# Designing a minibinder for a GatB/YqeY domain protein

The target is a GatB/YqeY domain-containing protein from Bacteroidota.

Target sequence: MSLKDMIYEDFFAAFKAQETDKKNFLSVIKGEIMNDIGRGTDPNDENVMKILKSVEKGLKETGTDQAKKELEYMASYMPELMSEEEVTKIVEGLIAEGKSDIGSIMKEFNSTYRGKADNGMVSNIVRSKLG

Starting binder: SEERRKFLEKILKEIEEISISEEDDVFDEAFESVFEEIEAFAPENGDEGIEEMEDAVPKGFMKLMKRIEEILRRQ

In silico complex, binder last:
């Protein structure tokens, strides 16, 4: 089942359950997918993920209580990001290999894990460990 | 059956209101073309039809979305 289909089904389930706030949020995502289709963009998982990441970024920058709720509504669609604990173990391993500057650590981390972790979190962990 | 009809009307009205807020002729075209298919998924039976109605209504919505996508691709 594609991301698009999951989002459509969740929108309808929220409507059926009378979860109006969640329904309205997912309707916005559905509308962005439909806009892409109308412009000739294939609604495959890669392109739908671009929409989701753009929305997530805006919500994190807004930071209101409503934005935090909306982040929870979309959390299941986002790739399972590595936990702080998982990232810490990897960063400690890279430091143990002798890497000692944030640039080299971030580059090596992202060579394997690009898109699998929050880069701000990774950066903060690296600075903490080097500090 | 009256309960079934009220439930179906609520679902279709909610979907319509969401799409019409965008003033989009594509939704109206798609909705009209699949309306009978959506309605046919709603069971005619009383209590025994409730589980089938719960399955049929999501399927009807997905047919609507598929038709909307087809219309959008041809623009």
């Amino acid at each position: 089942m594609s991301l698009k289909d999951m989002i459509y089904e969740d929108f309808f389930a929220a409507f059926k359950a009378q979860e109006t706030d969640k329904k309205n949020f997912l309707s916005v995502i559905k509308g962005e997918i439909m806009n892409d289709i109308g412009r000739g963009t294939d609604p495959n998982d890669e392109n739908v993920m671009k929409i989701l990441k753009s929305v997530e970024k805006g919500l994190k920058e807004t930071g209101t209580d409503q934005a935090k709720k909306e982040l929870e509504y979309m959390a299941s669609y986002m790739p399972e990001l590595m936990s702080e604990e998982e990232v810490t173990k990897i960063v400690e391993g890279l430091i143990a290999e002798g890497k000692s500057d944030i640039g080299s650590i971030m580059k090596e981390f992202n060579s394997t894990y690009r898109g699998k972790a929050d880069n701000g979190m990774v950066s903060n962990i690296v600075r903490s460990k080097l500090g | 059956s009256e309960e079934r009809r009220k439930f179906l009307e609520k679902i279709l009205k909610e979907i319509e209101e969401i799409s019409i807020s965008e003033e989009d002729d594509v939704f109206d075209e798609a909705f009209e073309s699949v309306f009978e298919e959506i309605e046919a998924f709603a069971p005619e039976n009383g209590d025994e039809g409730i589980e089938e109605m719960e399955d049929a209504v999501p399927k009807g919505f997905m047919k609507l979305m598929k038709r909307i996508e087809e219309i959008l691709r041809r623009q």

Every structure and binding outcome here is a computational prediction, not a measurement.

## Along the binder's helices

Problem: Does E14A/E69N make the binder less effective in the predictions?

Solution: Yes, less effective. The substitutions remove negative charges from binder helices 1 and 3. Neither design has a reliable placement on the target, so contacts cannot explain the decline. The starting sequence remains the incumbent, the best design so far.

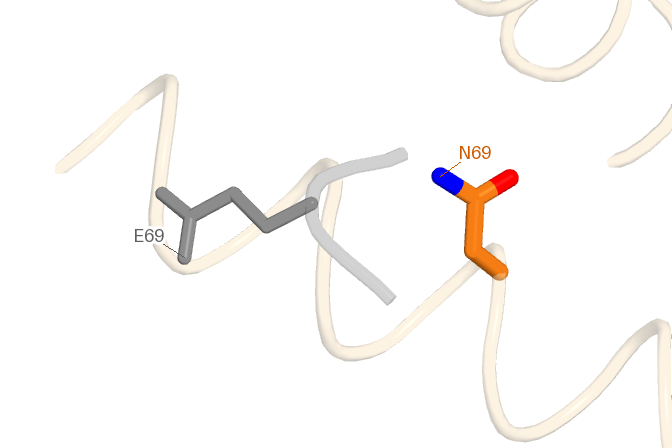
E69N, with the old binder laid onto the new pose and no target residue near enough to draw; close-ups show old side chains gray, new ones orange and target residues blue. These views use one predicted model apiece and draw its polar contacts as dashes; the description keeps to bonds found in a majority of the models.

Problem: Does M65F/E69Q, in helix 3, damage the modelled interface?

Solution: Yes, binding likely suffers. An aromatic ring replaces methionine and an amide replaces a carboxylate, but the placement is still too uncertain to interpret. Both are dropped.

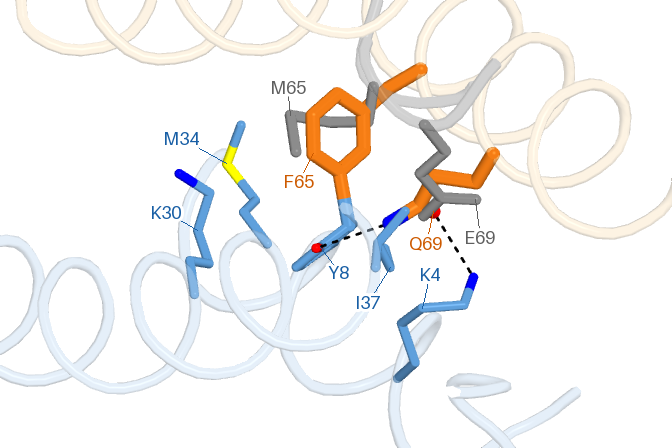
M65F/E69Q with target Lys4, Tyr8, Lys30, Met34 and Ile37.

Problem: With E32R/P58Y, would the predicted complex be more or less stable?

Solution: More stable, and a credible binding arrangement emerges. Arg32, in binder helix 2, lies against target Phe15, though near the like charge of Lys23. Tyr58, in helix 3, rests on target Glu9 and Phe12 and hydrogen-bonds to Glu9. Removing proline may also steady that helix, but neither substitution can take sole credit. This variant becomes the incumbent.

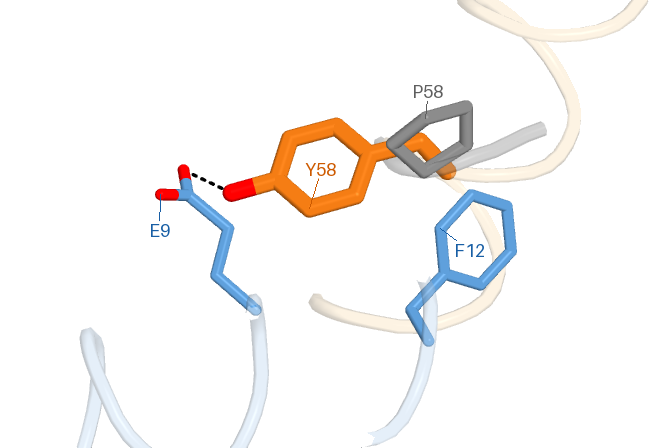
P58Y with target Glu9 and Phe12.

## Around target Lys4 and Lys23

Problem: Does E69D cost us any predicted binding?

Solution: Yes, a great deal. Binder Glu69, in helix 3, touches target Lys4 and Ile37, forms a salt bridge with Lys4 and hydrogen-bonds to Tyr8. With aspartate, the binder has no dependable placement. The charge is unchanged, so the side chain, one carbon shorter, probably falls short of its partners. Glu69 stays.

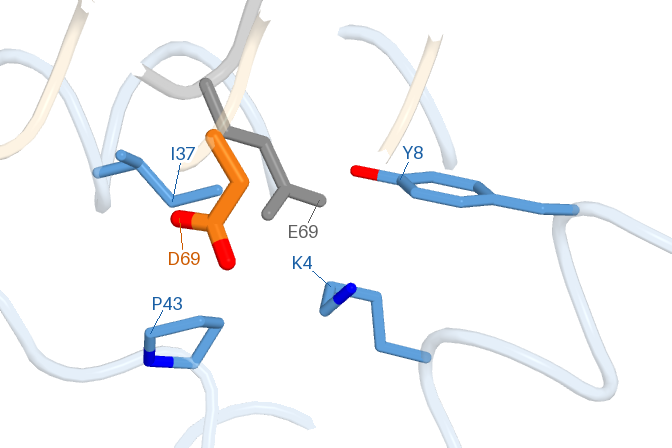
E69D with target Lys4, Tyr8, Ile37 and Pro43.

Problem: Does D28E, in helix 2, leave predicted binding intact?

Solution: Yes, and improves it. Binder Asp28 already touches target Phe15 and pairs with Lys23. Glutamate keeps both interactions and adds packing against Phe11 and Lys23, plausibly thanks to its extra methylene. Elsewhere, binder Glu69 settles against target Tyr8, while binder Val57 leaves target Phe12. D28E is carried forward.

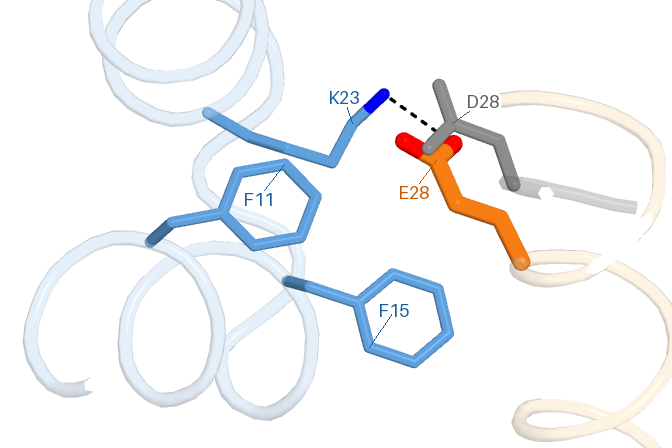
D28E with target Phe11, Phe15 and Lys23.

Problem: Compared with the incumbent, does E28W/R32M improve modelled binding?

Solution: No, it declines sharply, and the placement becomes unreliable. Binder Glu28 and Arg32 both cover target Phe15. Tryptophan and methionine might seem suited to that ring, but the salt bridge to target Lys23 is no longer possible, and tryptophan may crowd the site. Their effects cannot be separated, and both are rejected.

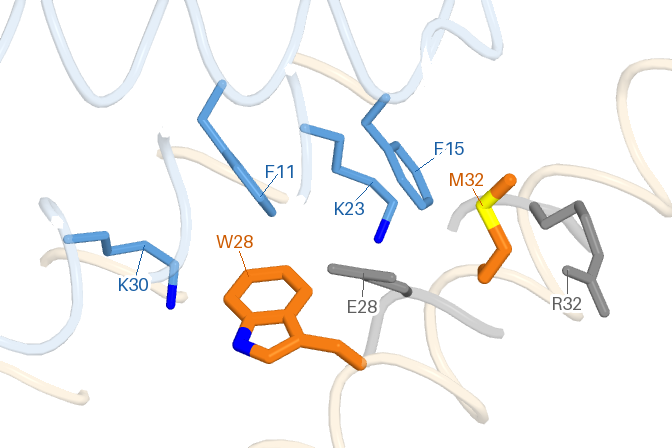
E28W/R32M with target Phe11, Phe15, Lys23 and Lys30.

## The rim and beyond

Problem: Is D24A/F27I, in helix 2, predicted to make the binder less effective?

Solution: No, it is about equally effective. Binder Asp24 hydrogen-bonds to target Ser27 and pairs with Lys30, while binder Phe27 touches target Phe11. Neither replacement holds a contact, although binder Val57 returns to target Phe12. The lost interactions appear dispensable, and the incumbent stands.

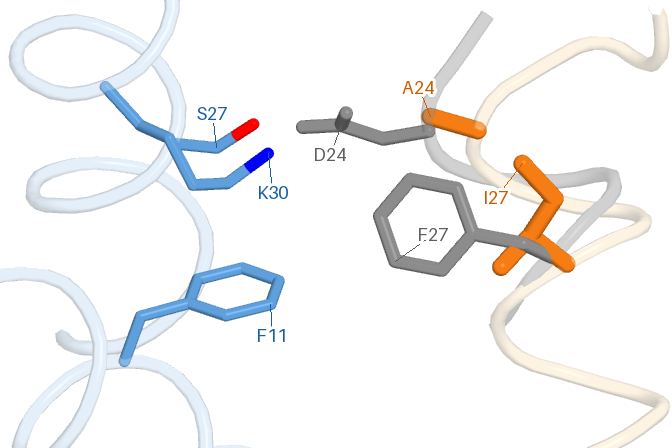
D24A/F27I with target Phe11, Ser27 and Lys30.

Problem: Does K66R harm the computed interface?

Solution: No, binding likely holds. Lys66, in binder helix 3, has no lasting target contact, whereas arginine forms a salt bridge with target Asp5. Water may compete for these charges, leaving little net gain. The substitution is not kept.

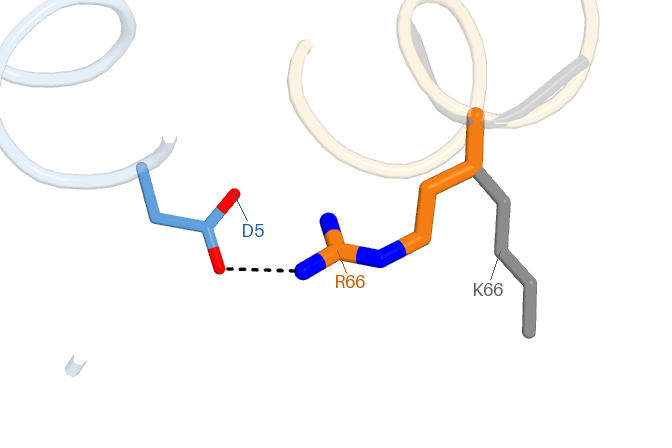
K66R with target Asp5.

Problem: If P43K/K63R goes in, is the modelled complex more or less stable?

Solution: More stable. Neither binder position, in helices 2 and 3 respectively, keeps a target contact before or after, so the interface offers no explanation. Replacing a helical proline or adding positive charge might help indirectly. Both substitutions join the incumbent.

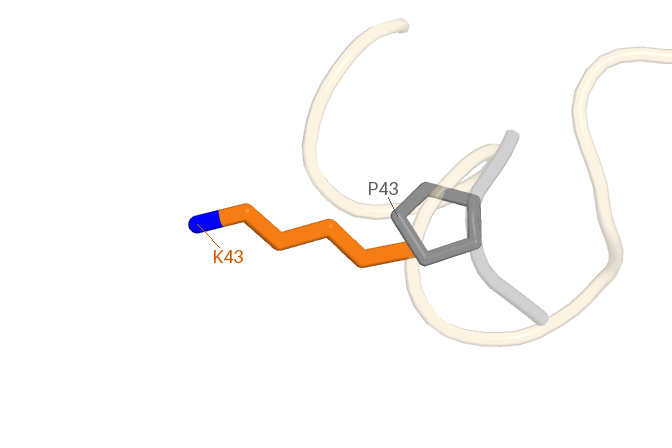
P43K, with no target residue near enough to draw.

## Around the target's aromatic patch

Problem: Does F35L cost anything in predicted binding?

Solution: No, it brings a gain. Phe35, in binder helix 2, touches target Phe12, Phe15 and Lys16, and leucine retains only the last two. Binder Phe31 also leaves target Phe12, and binder Tyr58 loses its hydrogen bond to target Glu9. These losses do not explain an improvement, though the smaller side chain may fit more comfortably. F35L is adopted.

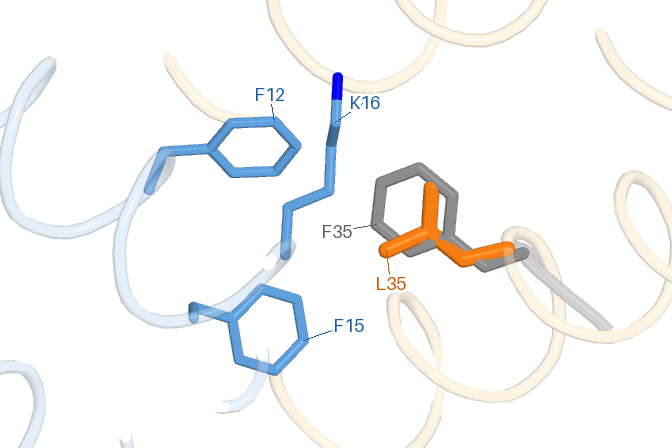
F35L with target Phe12, Phe15 and Lys16.

Problem: Does R32H/V57H leave modelled binding intact?

Solution: No, it impairs it severely. In the incumbent, binder Arg32 lies on target Phe15 and Gln18 and hydrogen-bonds to the Phe15 backbone, while binder Val57 touches target Phe12. The variant finds no trustworthy placement. Histidine may lack arginine's reach, or be too bulky and polar for valine's place. Neither is retained.

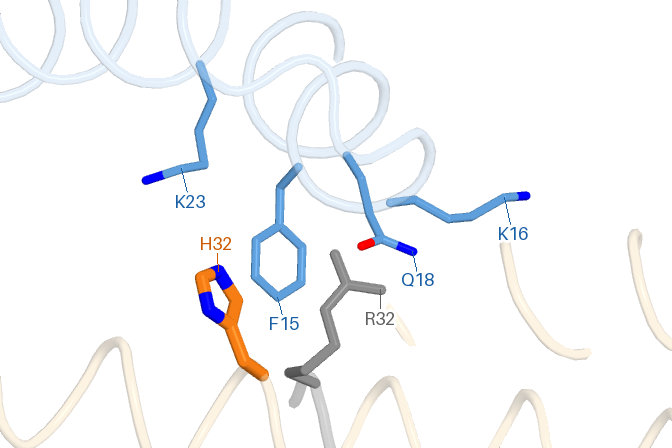
R32H, with the variant laid onto the earlier design's pose, beside target Phe15, Lys16, Gln18 and Lys23.

Problem: Relative to the incumbent, is F61I expected to bind better?

Solution: No, far worse. Phe61, in binder helix 3, nestles among target Tyr8, Phe11 and Phe12. With isoleucine, the binder's placement becomes uncertain. Both residues are hydrophobic, which suggests that this aromatic cluster needs the size and flat face of a ring. Phe61 stays.

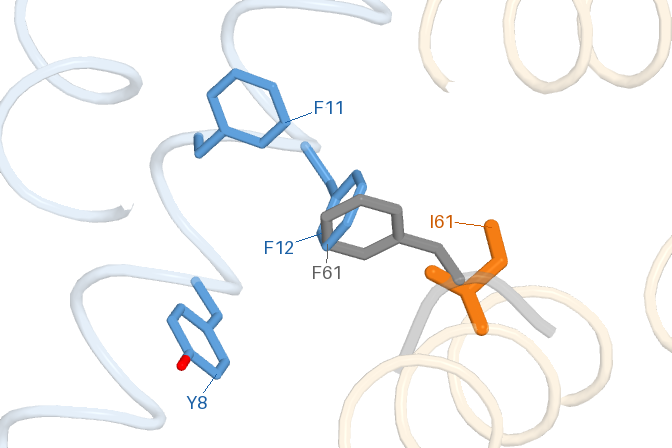
F61I with target Tyr8, Phe11 and Phe12.

## The binder's loop and flanking helices

Problem: Does A40E/G46P weaken predicted binding?

Solution: No, it is about the same. Binder position 40, in helix 2, and position 46, in the following loop, make no persistent target contact in either design. That may be why added charge and a stiffer backbone matter little. The incumbent is unchanged.

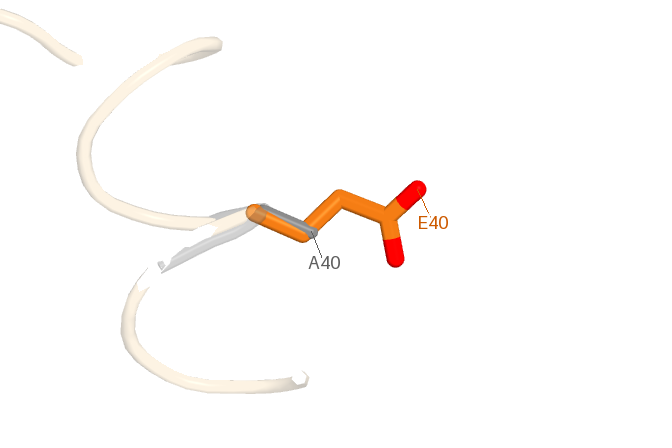
A40E, with no target residue near enough to draw.

Problem: Does A56V, in helix 3, damage the modelled interface?

Solution: No, binding likely holds. Neither alanine nor valine steadily touches the target. Binder Tyr58 regains its hydrogen bond to target Glu9, with no evident benefit. Ala56 remains.

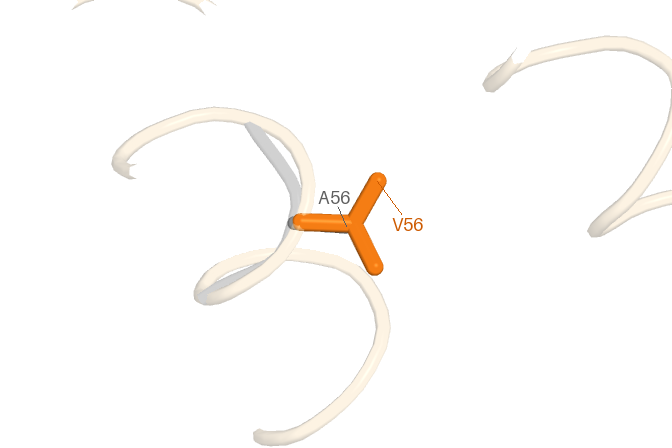
A56V, with no target residue near enough to draw.

## From target Phe12 to Met34

Problem: With F31Y/Y58H, would the computed complex be more or less stable?

Solution: Much less stable. Binder Phe31 touches target Phe15, and tyrosine adds Phe12. His58 keeps Tyr58's packing on target Glu9 and Phe12 and hydrogen-bonds to Glu9. Binder Phe27 gains target Phe12 as Val57 loses it, and binder Glu28 hydrogen-bonds to target Ser27.

Binder Arg32, however, loses its backbone hydrogen bond and its contact with target Gln18, and sits near positive Lys23. That shift, or added polarity against the target's rings, may outweigh the gains. Both substitutions are discarded.

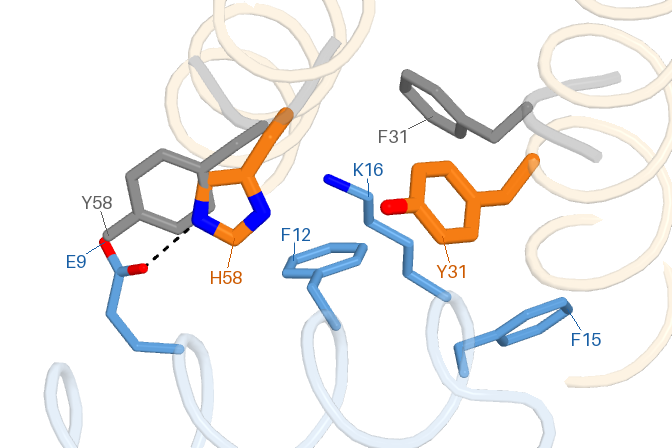
F31Y/Y58H with target Glu9, Phe12, Phe15 and Lys16.

Problem: Does Y58A cost us predicted binding?

Solution: No, binding holds about level. Alanine gives up tyrosine's contact with target Glu9 but still touches Phe12. Binder Phe31, Met62 and Met65 pick up target Phe12, Glu9 and Lys30, respectively, perhaps compensating. The ring at 58 thus seems optional, though the incumbent keeps it.

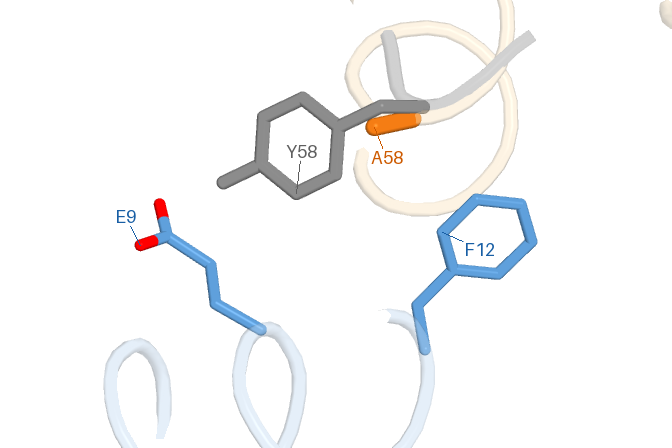
Y58A with target Glu9 and Phe12.

Problem: Does E28F/L72G leave predicted binding intact?

Solution: No, it falls steeply. Binder Phe28 still touches target Phe11 and Phe15 and adds Lys30, but forfeits glutamate's salt bridge to Lys23. In helix 3, Leu72 rests on target Met34, whereas glycine only grazes Ile37 and Gly38. Binder Met65 gains target Lys30, but binder Phe61 and Met62 lose target Tyr8 and Asp5, respectively. The missing charge, poorer packing or a glycine-loosened helix could each contribute. The variant is rejected.

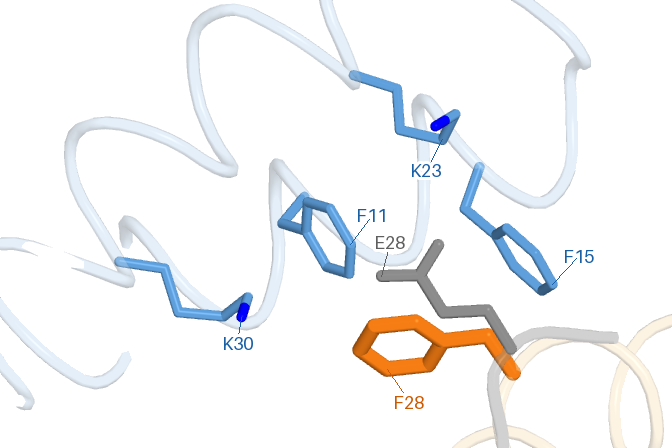
E28F with target Phe11, Phe15, Lys23 and Lys30.

## What the target favors

The best design carries D28E/E32R/F35L/P43K/P58Y/K63R. It is predicted to bind far better than the starting binder, with a confidently modelled interface.

Final binder: SEERRKFLEKILKEIEEISISEEDDVFEEAFRSVLEEIEAFAKENGDEGIEEMEDAVYKGFMRLMKRIEEILRRQ

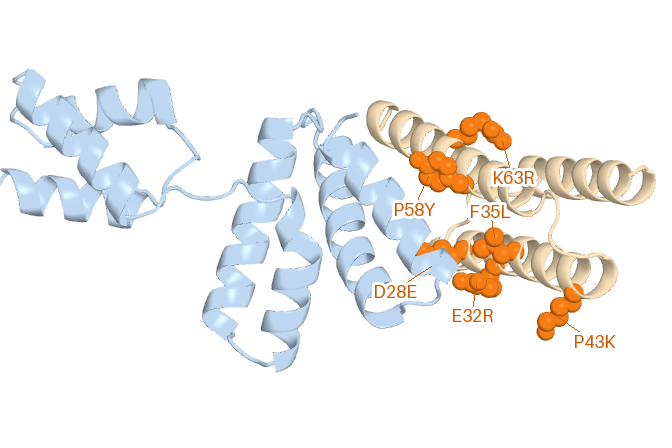
The final complex, target pale blue and binder pale orange, with side chains that differ from the start as orange spheres.

The predictions favor two binder helices covering target Tyr8, Phe11, Phe12 and Phe15. Helix 3 does best with an aromatic ring at 61 and a full-length glutamate at 69, reaching target Lys4 and Tyr8. Binder Val57, Met62, Met65, Ile68 and Leu72 extend the nonpolar surface from target Phe12 past Tyr8 to Met34, and binder Glu54 pairs with target Lys16. Position 58 accepts tyrosine or alanine.

In helix 2, the models favor glutamate at 28 for target Lys23 and leucine over phenylalanine at 35. Binder Arg32 and Phe31 complete the cover over target Phe15.

The predictions argue against shortening binder Glu69 or swapping Phe61 for isoleucine. Aromatics at 28, methionine or histidine at 32, histidine at 57 or 58, tyrosine at 31 and glycine at 72 also warrant caution, although each appears only in a paired substitution. Extra polar contacts at the rim promise little by themselves.